A single tyrosine, set on a helix beside a lysine, stands out in the surface considered here. Elsewhere the site offers more lysines, a glutamate and a stretch of nonpolar side chains. It belongs to a bacterial DUF5678 domain-containing protein, and the binder is a nanobody.

Target sequence: MYKTKFSNDEYFRKNFTELVNKYGGLWIAIAGGKKVMVGPKHMLSEMFKKARKKFPGDTPLISPIPKKEEIQCIL

Starting nanobody: QVQLVESGGGLVQAGGSLRLSCAASGFTSTIFMEWWYRQAPGKEREWVAAIEVENGRTWYADSVKGRFTISRDNAKNTVYLQMNSLKPEDTAVYYCNVDVDDDDDDFEDYWGQGTQVTVSA

Co-folded model of the target and the binder:
Amino acid sequence: MYKTKFSNDEYFRKNFTELVNKYGGLWIAIAGGKKVMVGPKHMLSEMFKKARKKFPGDTPLISPIPKKEEIQCIL
Amino acid sequence: QVQLVESGGGLVQAGGSLRLSCAASGFTSTIFMEWWYRQAPGKEREWVAAIEVENGRTWYADSVKGRFTISRDNAKNTVYLQMNSLKPEDTAVYYCNVDVDDDDDDFEDYWGQGTQVTVSA
């Protein structure tokens, strides 16, 4: 199975501002270069399963989405 | 057609309570997460509460924890937000949203009109 044109890391970087604005403090699962699911930390197992089901040949990216104030501390 | 309809908003004094409802219809896939968001004038939309449909587990933003309770009536496919000890800073338009188990990768979810909550001092 070929990877998509965008890597999972590239999806996260490209959409970072929107993800922070809408989903800050949650987690995202990305596979096939696309958002598969966003959810709270206790849903990570289900998010991973969904990403693997949708894109079985890809290794999902599972990442926290920081809150706006957390980004301020990094910069 | 997919439809989310929020109701139950209104004007209430600080310290008061309101119960919001969200009716979900037209979904062909299983809903597995339901969310409440709010947007105050001039601010970004922010999440406030979430519930897992299958096991009833809940998650709250720090600003509402202990005051708001999300719940679901599985028979009616309706989610509620019980809002107690309301503060003027809770004034916003409240929206519900859902996650479904399907292969659709649409990043943009449907957003309805929302329901206005106004908390006076």

All structures and binding outcomes below come from computational prediction, not from measurement. Residues are numbered sequentially along each chain, not by an antibody scheme. Each candidate is compared with its parent, the best design so far.

## Candidate 1

For F32L+V100D, predicted binding to the target is lower. The changes shrink an aromatic side chain in CDR1, the first binding loop, and add a charge in CDR3. Neither parent nor candidate has a reliable pose, so contacts cannot explain the difference.

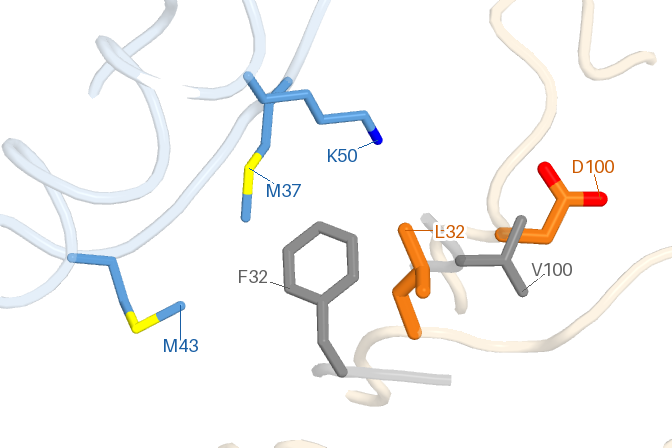
F32L+V100D, with old side chains in gray, new ones in orange, and target Met37, Met43 and Lys50 in blue. In every panel, a dashed line is a polar contact in that particular model; the discussion ignores those that don't recur across predictions.

## Candidate 2

As a result of F32N+T58L, predicted affinity is lost. CDR1 acquires a polar amide and CDR2 a nonpolar side chain, but the nanobody still has no settled placement to interpret. The starting design remains the parent.

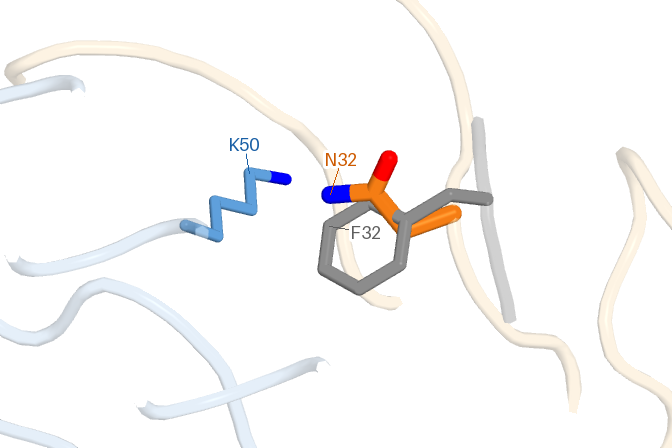
F32N beside target Lys50, with the old binder laid onto the new pose.

## Candidate 3

In terms of predicted binding, M33V+D103Y is a large improvement over the parent. A defined pose appears, in which Tyr103 of CDR3 makes a backbone hydrogen bond to target Lys34 and rests against target Lys54. An aromatic ring can cover the hydrocarbon stem of a lysine as aspartate cannot. Val33 in CDR1 has no consistent contact, although it may help indirectly. Both changes are carried forward.

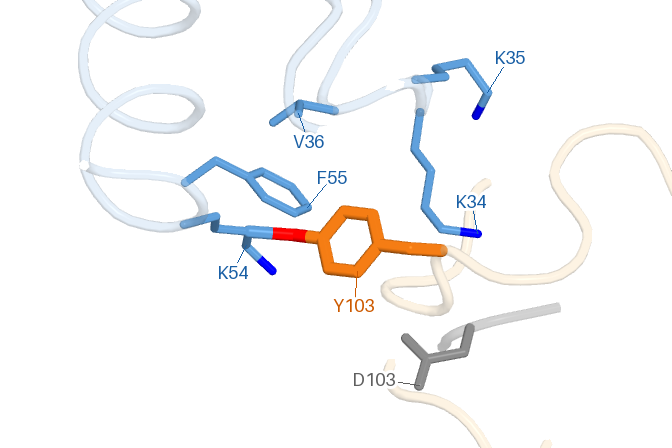
D103Y near target Lys34, Lys54 and Phe55, with the old binder laid onto the new pose.

## Candidate 4

For E52L+Y103D, modelled binding is much lower. In the parent, Glu52 of CDR2 lies near the like charge of target Glu46. Leucine removes that charge, but the candidate also gives up the ring against target Lys54 and no longer docks convincingly. The two effects cannot be separated here.

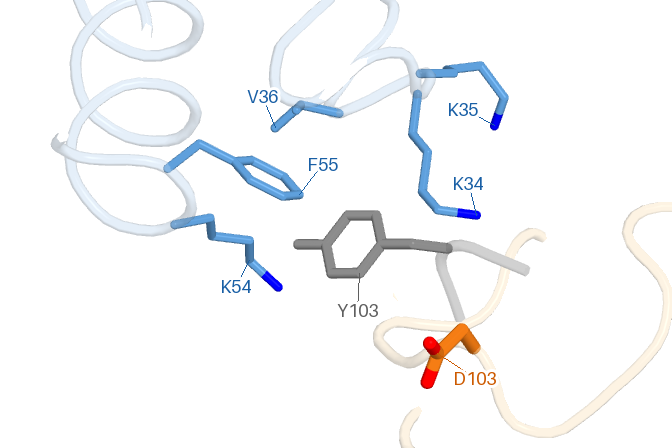
Y103D near target Lys34, Lys54 and Phe55, with the candidate laid onto the parent's pose.

## Candidate 5

As a result of E52V, predicted affinity is gained. The acid near target Glu46 gives way to a small nonpolar side chain that grazes target Met37 and Met43. With so little new contact, relief of repulsion is the likelier explanation. Val52 joins the parent.

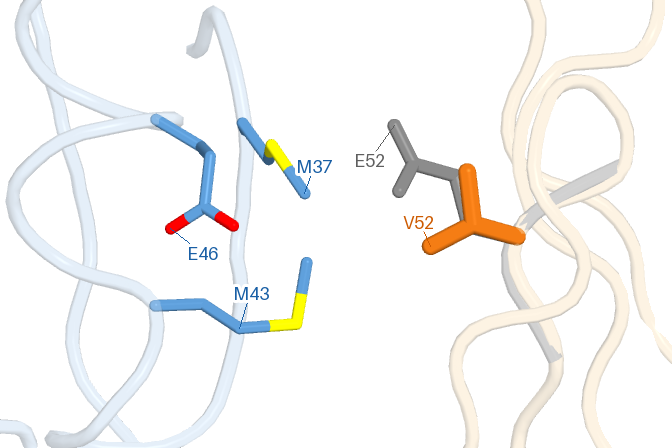
E52V with target Met37, Met43 and Glu46.

## Candidate 6

W59V+D109E is a large step backward in predicted binding. Trp59 of CDR2 covers target Gly39, Pro40 and Met43, whereas valine meets His42 and Met43. In CDR3, Asp109 forms a salt bridge with target Lys22, while the longer glutamate engages target Tyr23 and Lys35.

The pose shifts. Binder Phe32 and Val33 gain contacts, but binder Trp35 leaves target Tyr23, Leu26 and Val38. The new contacts apparently do not repay the lost ones.

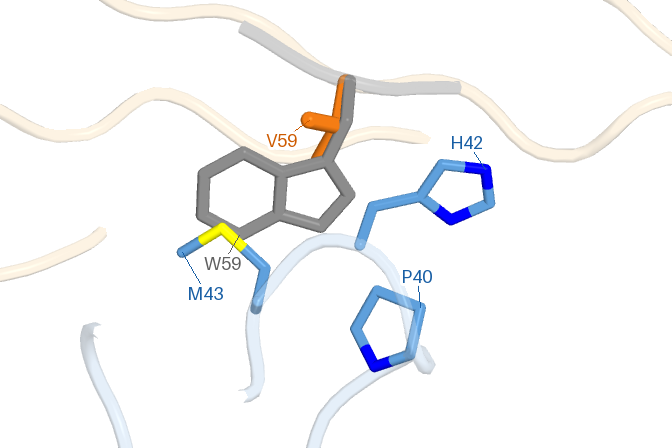
W59V with target Pro40, His42 and Met43, the old binder laid onto the new pose.

## Candidate 7

For W59N+Y103F, computed binding is much lower, and no dependable pose remains. Asparagine lacks the broad face that binder Trp59 lays over target Gly39, Pro40 and Met43. Phenylalanine removes only the hydroxyl of binder Tyr103, which in this parent lies against target Lys54 and Phe55. Losing the tryptophan seems the greater disturbance, though neither change is isolated.

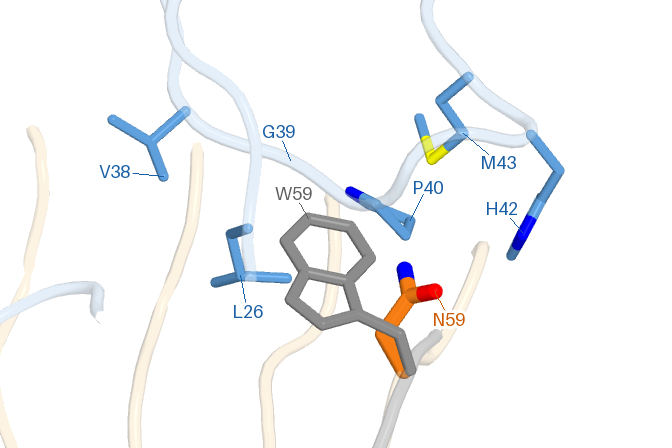
W59N near target Gly39, Pro40 and Met43, with the candidate laid onto the parent's pose.

## Candidate 8

As a result of V33M+Y103D, modelled affinity falls. Binder Met33 reaches target Met37, and binder Asp103 keeps the backbone bond to target Lys34 but not the packing against Lys54 and Phe55. Hydrogen bonds from binder Asn97 to target Lys22 and from binder Asp99 to target Tyr23 also disappear. This rejected candidate is simply the starting design plus E52V, so its having a pose at all supports the value of Val52.

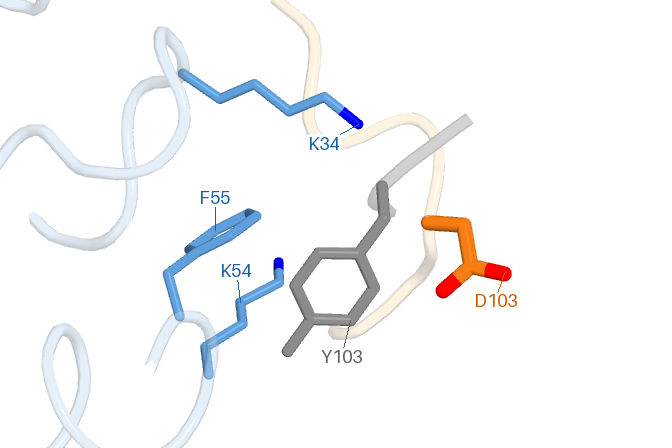
Y103D with target Lys34, Lys54 and Phe55.

## Candidate 9

In terms of predicted binding, D99N is a large step backward from the parent. Asp99 of CDR3 makes a hydrogen bond to target Tyr23 and a salt bridge with target Lys35. Asparagine is nearly the same size but neutral, and with it the pose becomes uncertain. This single change suggests that the charged carboxylate matters.

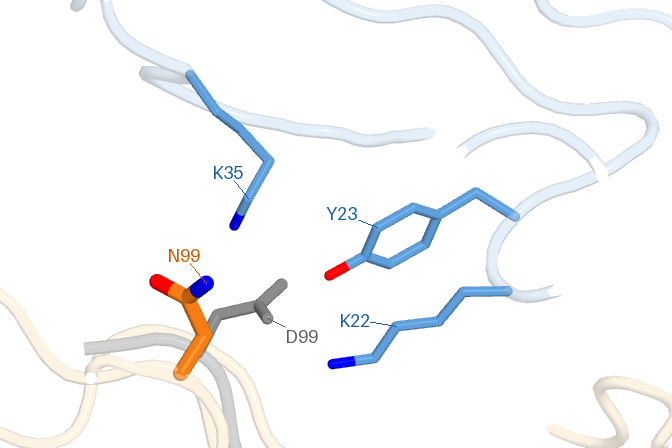
D99N near target Lys22, Tyr23 and Lys35, with the candidate laid onto the parent's pose.

## Candidate 10

For N97Q+D102Q, expected binding is much lower. In CDR3, Asn97 hydrogen-bonds to target Lys22, but glutamine only brushes it, and binder Asp99 loses its bond to target Tyr23. Binder Gln102 grazes target Lys54, where aspartate had no stable partner. One extra methylene at position 97 may be enough to misalign a closely fitted polar network.

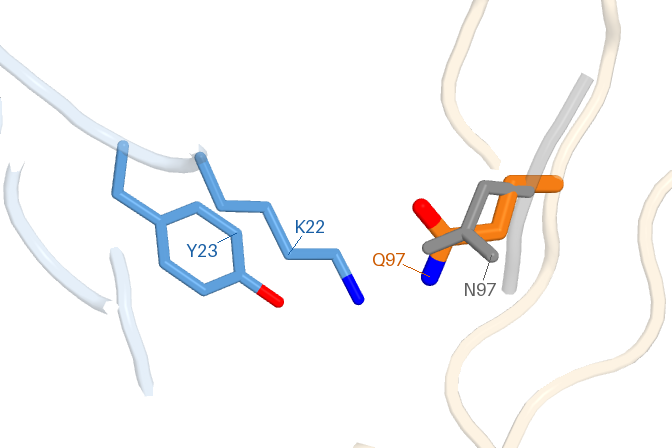
N97Q with target Lys22 and Tyr23.

## Candidate 11

As a result of F32L+D99W, much predicted affinity is lost, along with a defined pose. Leucine shrinks binder Phe32, which lies against target Met37 and Lys50, and tryptophan replaces the acid serving target Tyr23 and Lys35. Given D99N, removal of that acid could be sufficient cause.

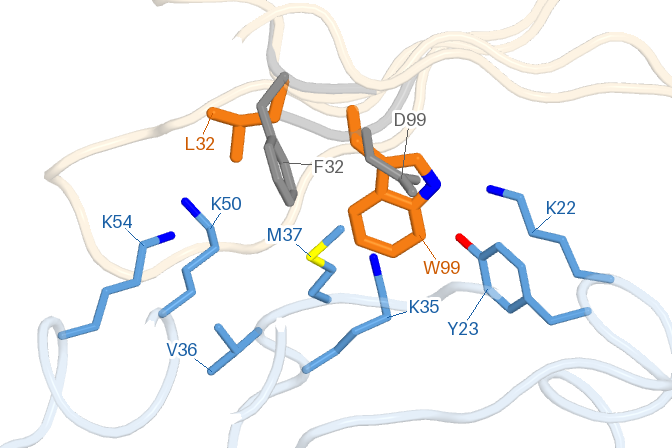
F32L+D99W near target Tyr23, Lys35, Met37 and Lys50, with the candidate laid onto the parent's pose.

## Candidate 12

V52R is a large setback in modelled binding. Arginine might seem a natural partner for target Glu46, yet it hardly touches it, and the light contacts of valine with target Met37 and Met43 vanish. The pose moves: binder Trp35 trades target Tyr23 and Leu26 for Met37, and binder Tyr37 loses its hydrogen bond to the backbone of target Lys22. Binder Trp47 and Trp59 pick up target Pro40 and His42. The long, charged side chain probably does not fit the parent's arrangement.

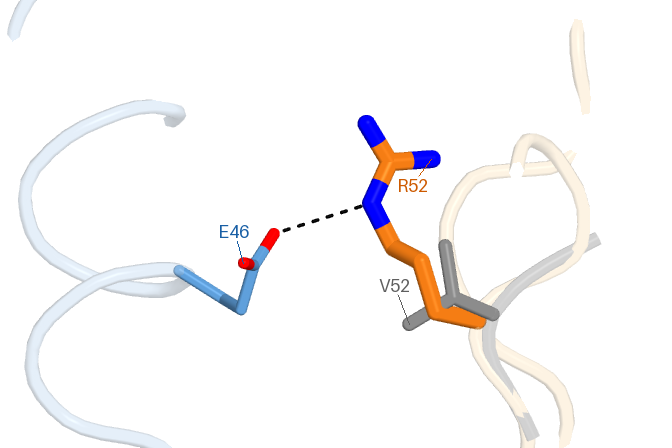
V52R beside target Glu46, with the old binder laid onto the new pose.

## Candidate 13

For D99R+Y103D, predicted binding is much lower, and the nanobody cannot be placed reliably. Arginine reverses the charge facing target Lys35, while aspartate removes the ring from target Lys54 and Phe55. Both plausibly contribute.

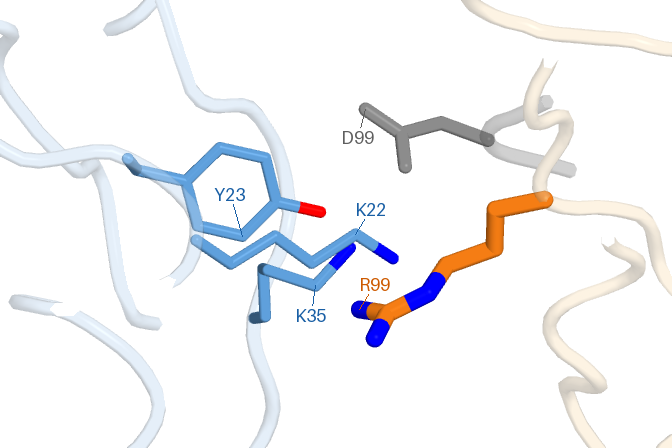
D99R near target Lys22, Tyr23 and Lys35, with the candidate laid onto the parent's pose.

## Candidate 14

As a result of F107M+D109F, computed affinity drops sharply. Phe107 of CDR3 only skims target Tyr11, whereas methionine contacts target Glu18, Leu19, Tyr23 and Lys35. Binder Phe109 leans on target Lys22 and Tyr23 but forfeits the salt bridge to Lys22.

The pose shifts as well. Although binder Trp59 gains target His42, binder Trp35 loses target Leu26, binder Tyr37 loses target Lys22, and binder Glu44 approaches the like charge of target Glu69. Richer local packing seems to come at the expense of the wider interface.

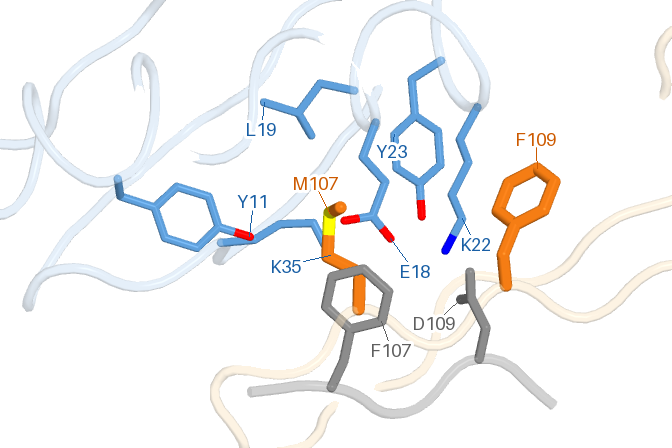
F107M+D109F with target Tyr11, Glu18, Leu19, Lys22, Tyr23 and Lys35.

## Candidate 15

In terms of expected binding, F32W+Y103D falls far behind the parent. It enlarges the ring facing target Met37 and Lys50 and removes the one facing target Lys54 and Phe55. No trustworthy pose results, so contacts cannot apportion the loss.

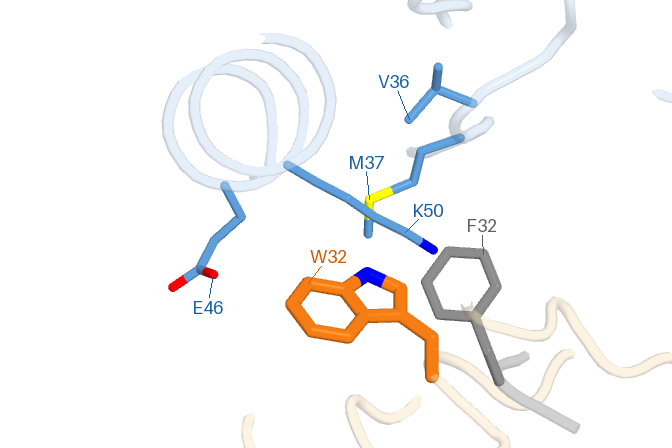
F32W with target Val36, Met37, Glu46 and Lys50.

## Candidate 16

For D99I+F107W, modelled binding is much lower, again without a settled pose. Isoleucine can neither hydrogen-bond to target Tyr23 nor pair with target Lys35, which fits the other losses at binder position 99. The effect of a larger ring near target Tyr11 remains unknown.

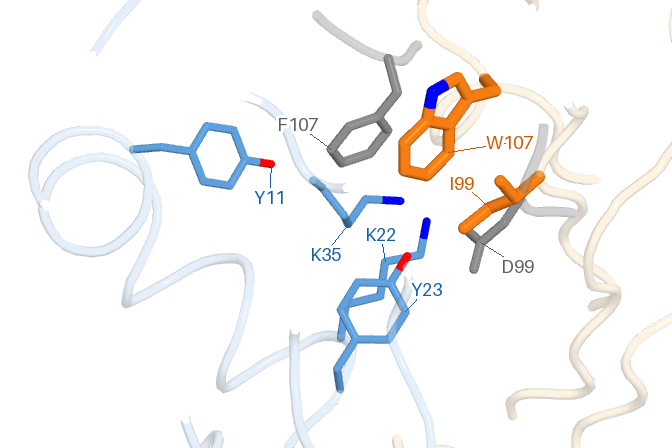
D99I+F107W near target Tyr11, Tyr23 and Lys35, with the candidate laid onto the parent's pose.

## Candidate 17

As a result of F32L+D102S, predicted affinity is gained. Binder Leu32 keeps the contacts of phenylalanine with target Met37 and Lys50. Binder Ser102 makes a backbone hydrogen bond to target Lys54 that aspartate did not, and binder Asp99 now also packs against target Tyr23. Serine may let this very acidic loop settle closer, although the credit cannot be assigned to one change. Both are carried forward.

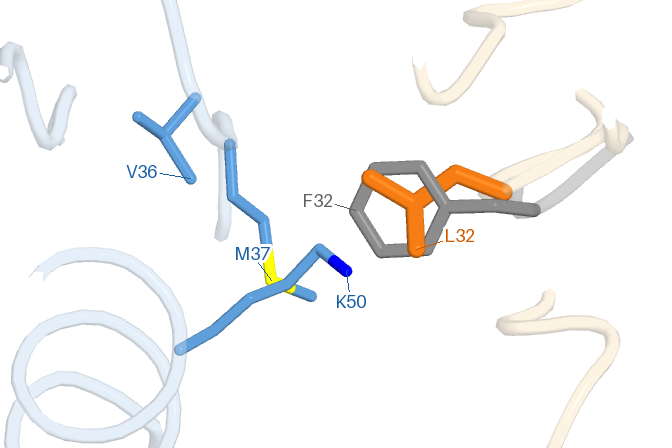
F32L with target Val36, Met37 and Lys50.

## Candidate 18

In terms of predicted binding, Y103P+D109L is a step backward. Proline has no backbone NH or aromatic ring, and it restricts the loop. It merely grazes target Lys34, losing the hydrogen bond there and the packing against target Lys54 and Phe55. Binder Ser102 loses its bond to target Lys54 too. Binder Leu109 gives up the salt bridge to target Lys22 and finds no lasting partner. A new contact between binder Phe107 and target Leu19 apparently does not compensate.

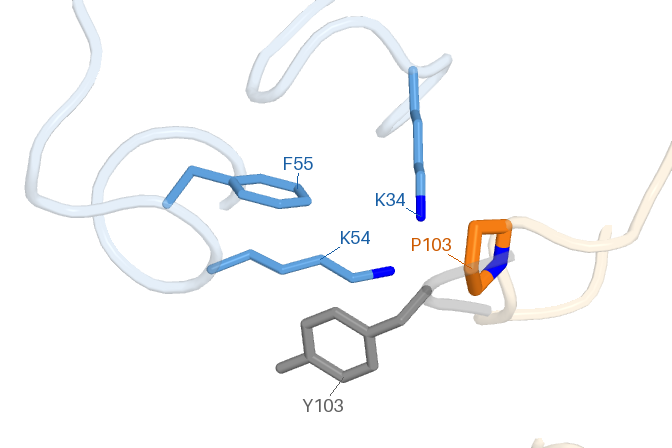
Y103P with target Lys34, Lys54 and Phe55.

## The resulting design

The best design is candidate 17, which carries F32L+M33V+E52V+D102S+D103Y. It is predicted to bind far better than the starting nanobody, through a confidently modelled interface.

Final sequence: QVQLVESGGGLVQAGGSLRLSCAASGFTSTILVEWWYRQAPGKEREWVAAIVVENGRTWYADSVKGRFTISRDNAKNTVYLQMNSLKPEDTAVYYCNVDVDSYDDDFEDYWGQGTQVTVSA

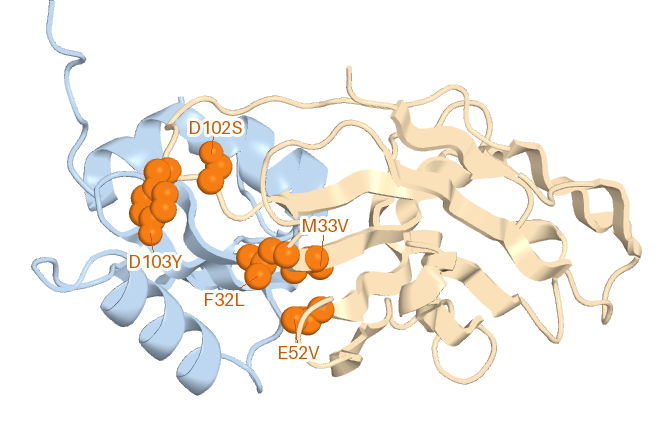
The final complex, with the target in pale blue, the binder in pale orange, and side chains that differ from the start as orange spheres.

## What this target wants

The predictions favor short polar side chains around target Lys22 and Tyr23, supplied by binder Asn97, Asp99 and Asp109. The evidence is firmest for Asp99, where even the matching amide is very costly.

They also favor broad aromatic cover. Binder Trp35 and Trp47 lie on target Tyr23 and Leu26, binder Tyr37 holds target Lys22, and binder Trp59 spans target Gly39, Pro40 and Met43. Binder Tyr103 covers target Lys54 and Phe55, with backbone hydrogen bonds from it and Ser102 securing the loop. Leucine at binder position 32 suffices for target Met37 and Lys50. Salt bridges, untested by any change, join binder Glu44 to target Lys68, binder Arg57 to target Glu46, and binder Asp101 to target Lys50 and Lys54.

Despite the target's many lysines, acids appear useful only where they meet a partner, and binder position 52 does best with small, neutral valine. The predictions argue against either charge at 52, against replacing Asp99, Trp59 or Tyr103, and against local gains that pull binder Trp35 or Tyr37 away from the target's Lys22 and Tyr23 patch.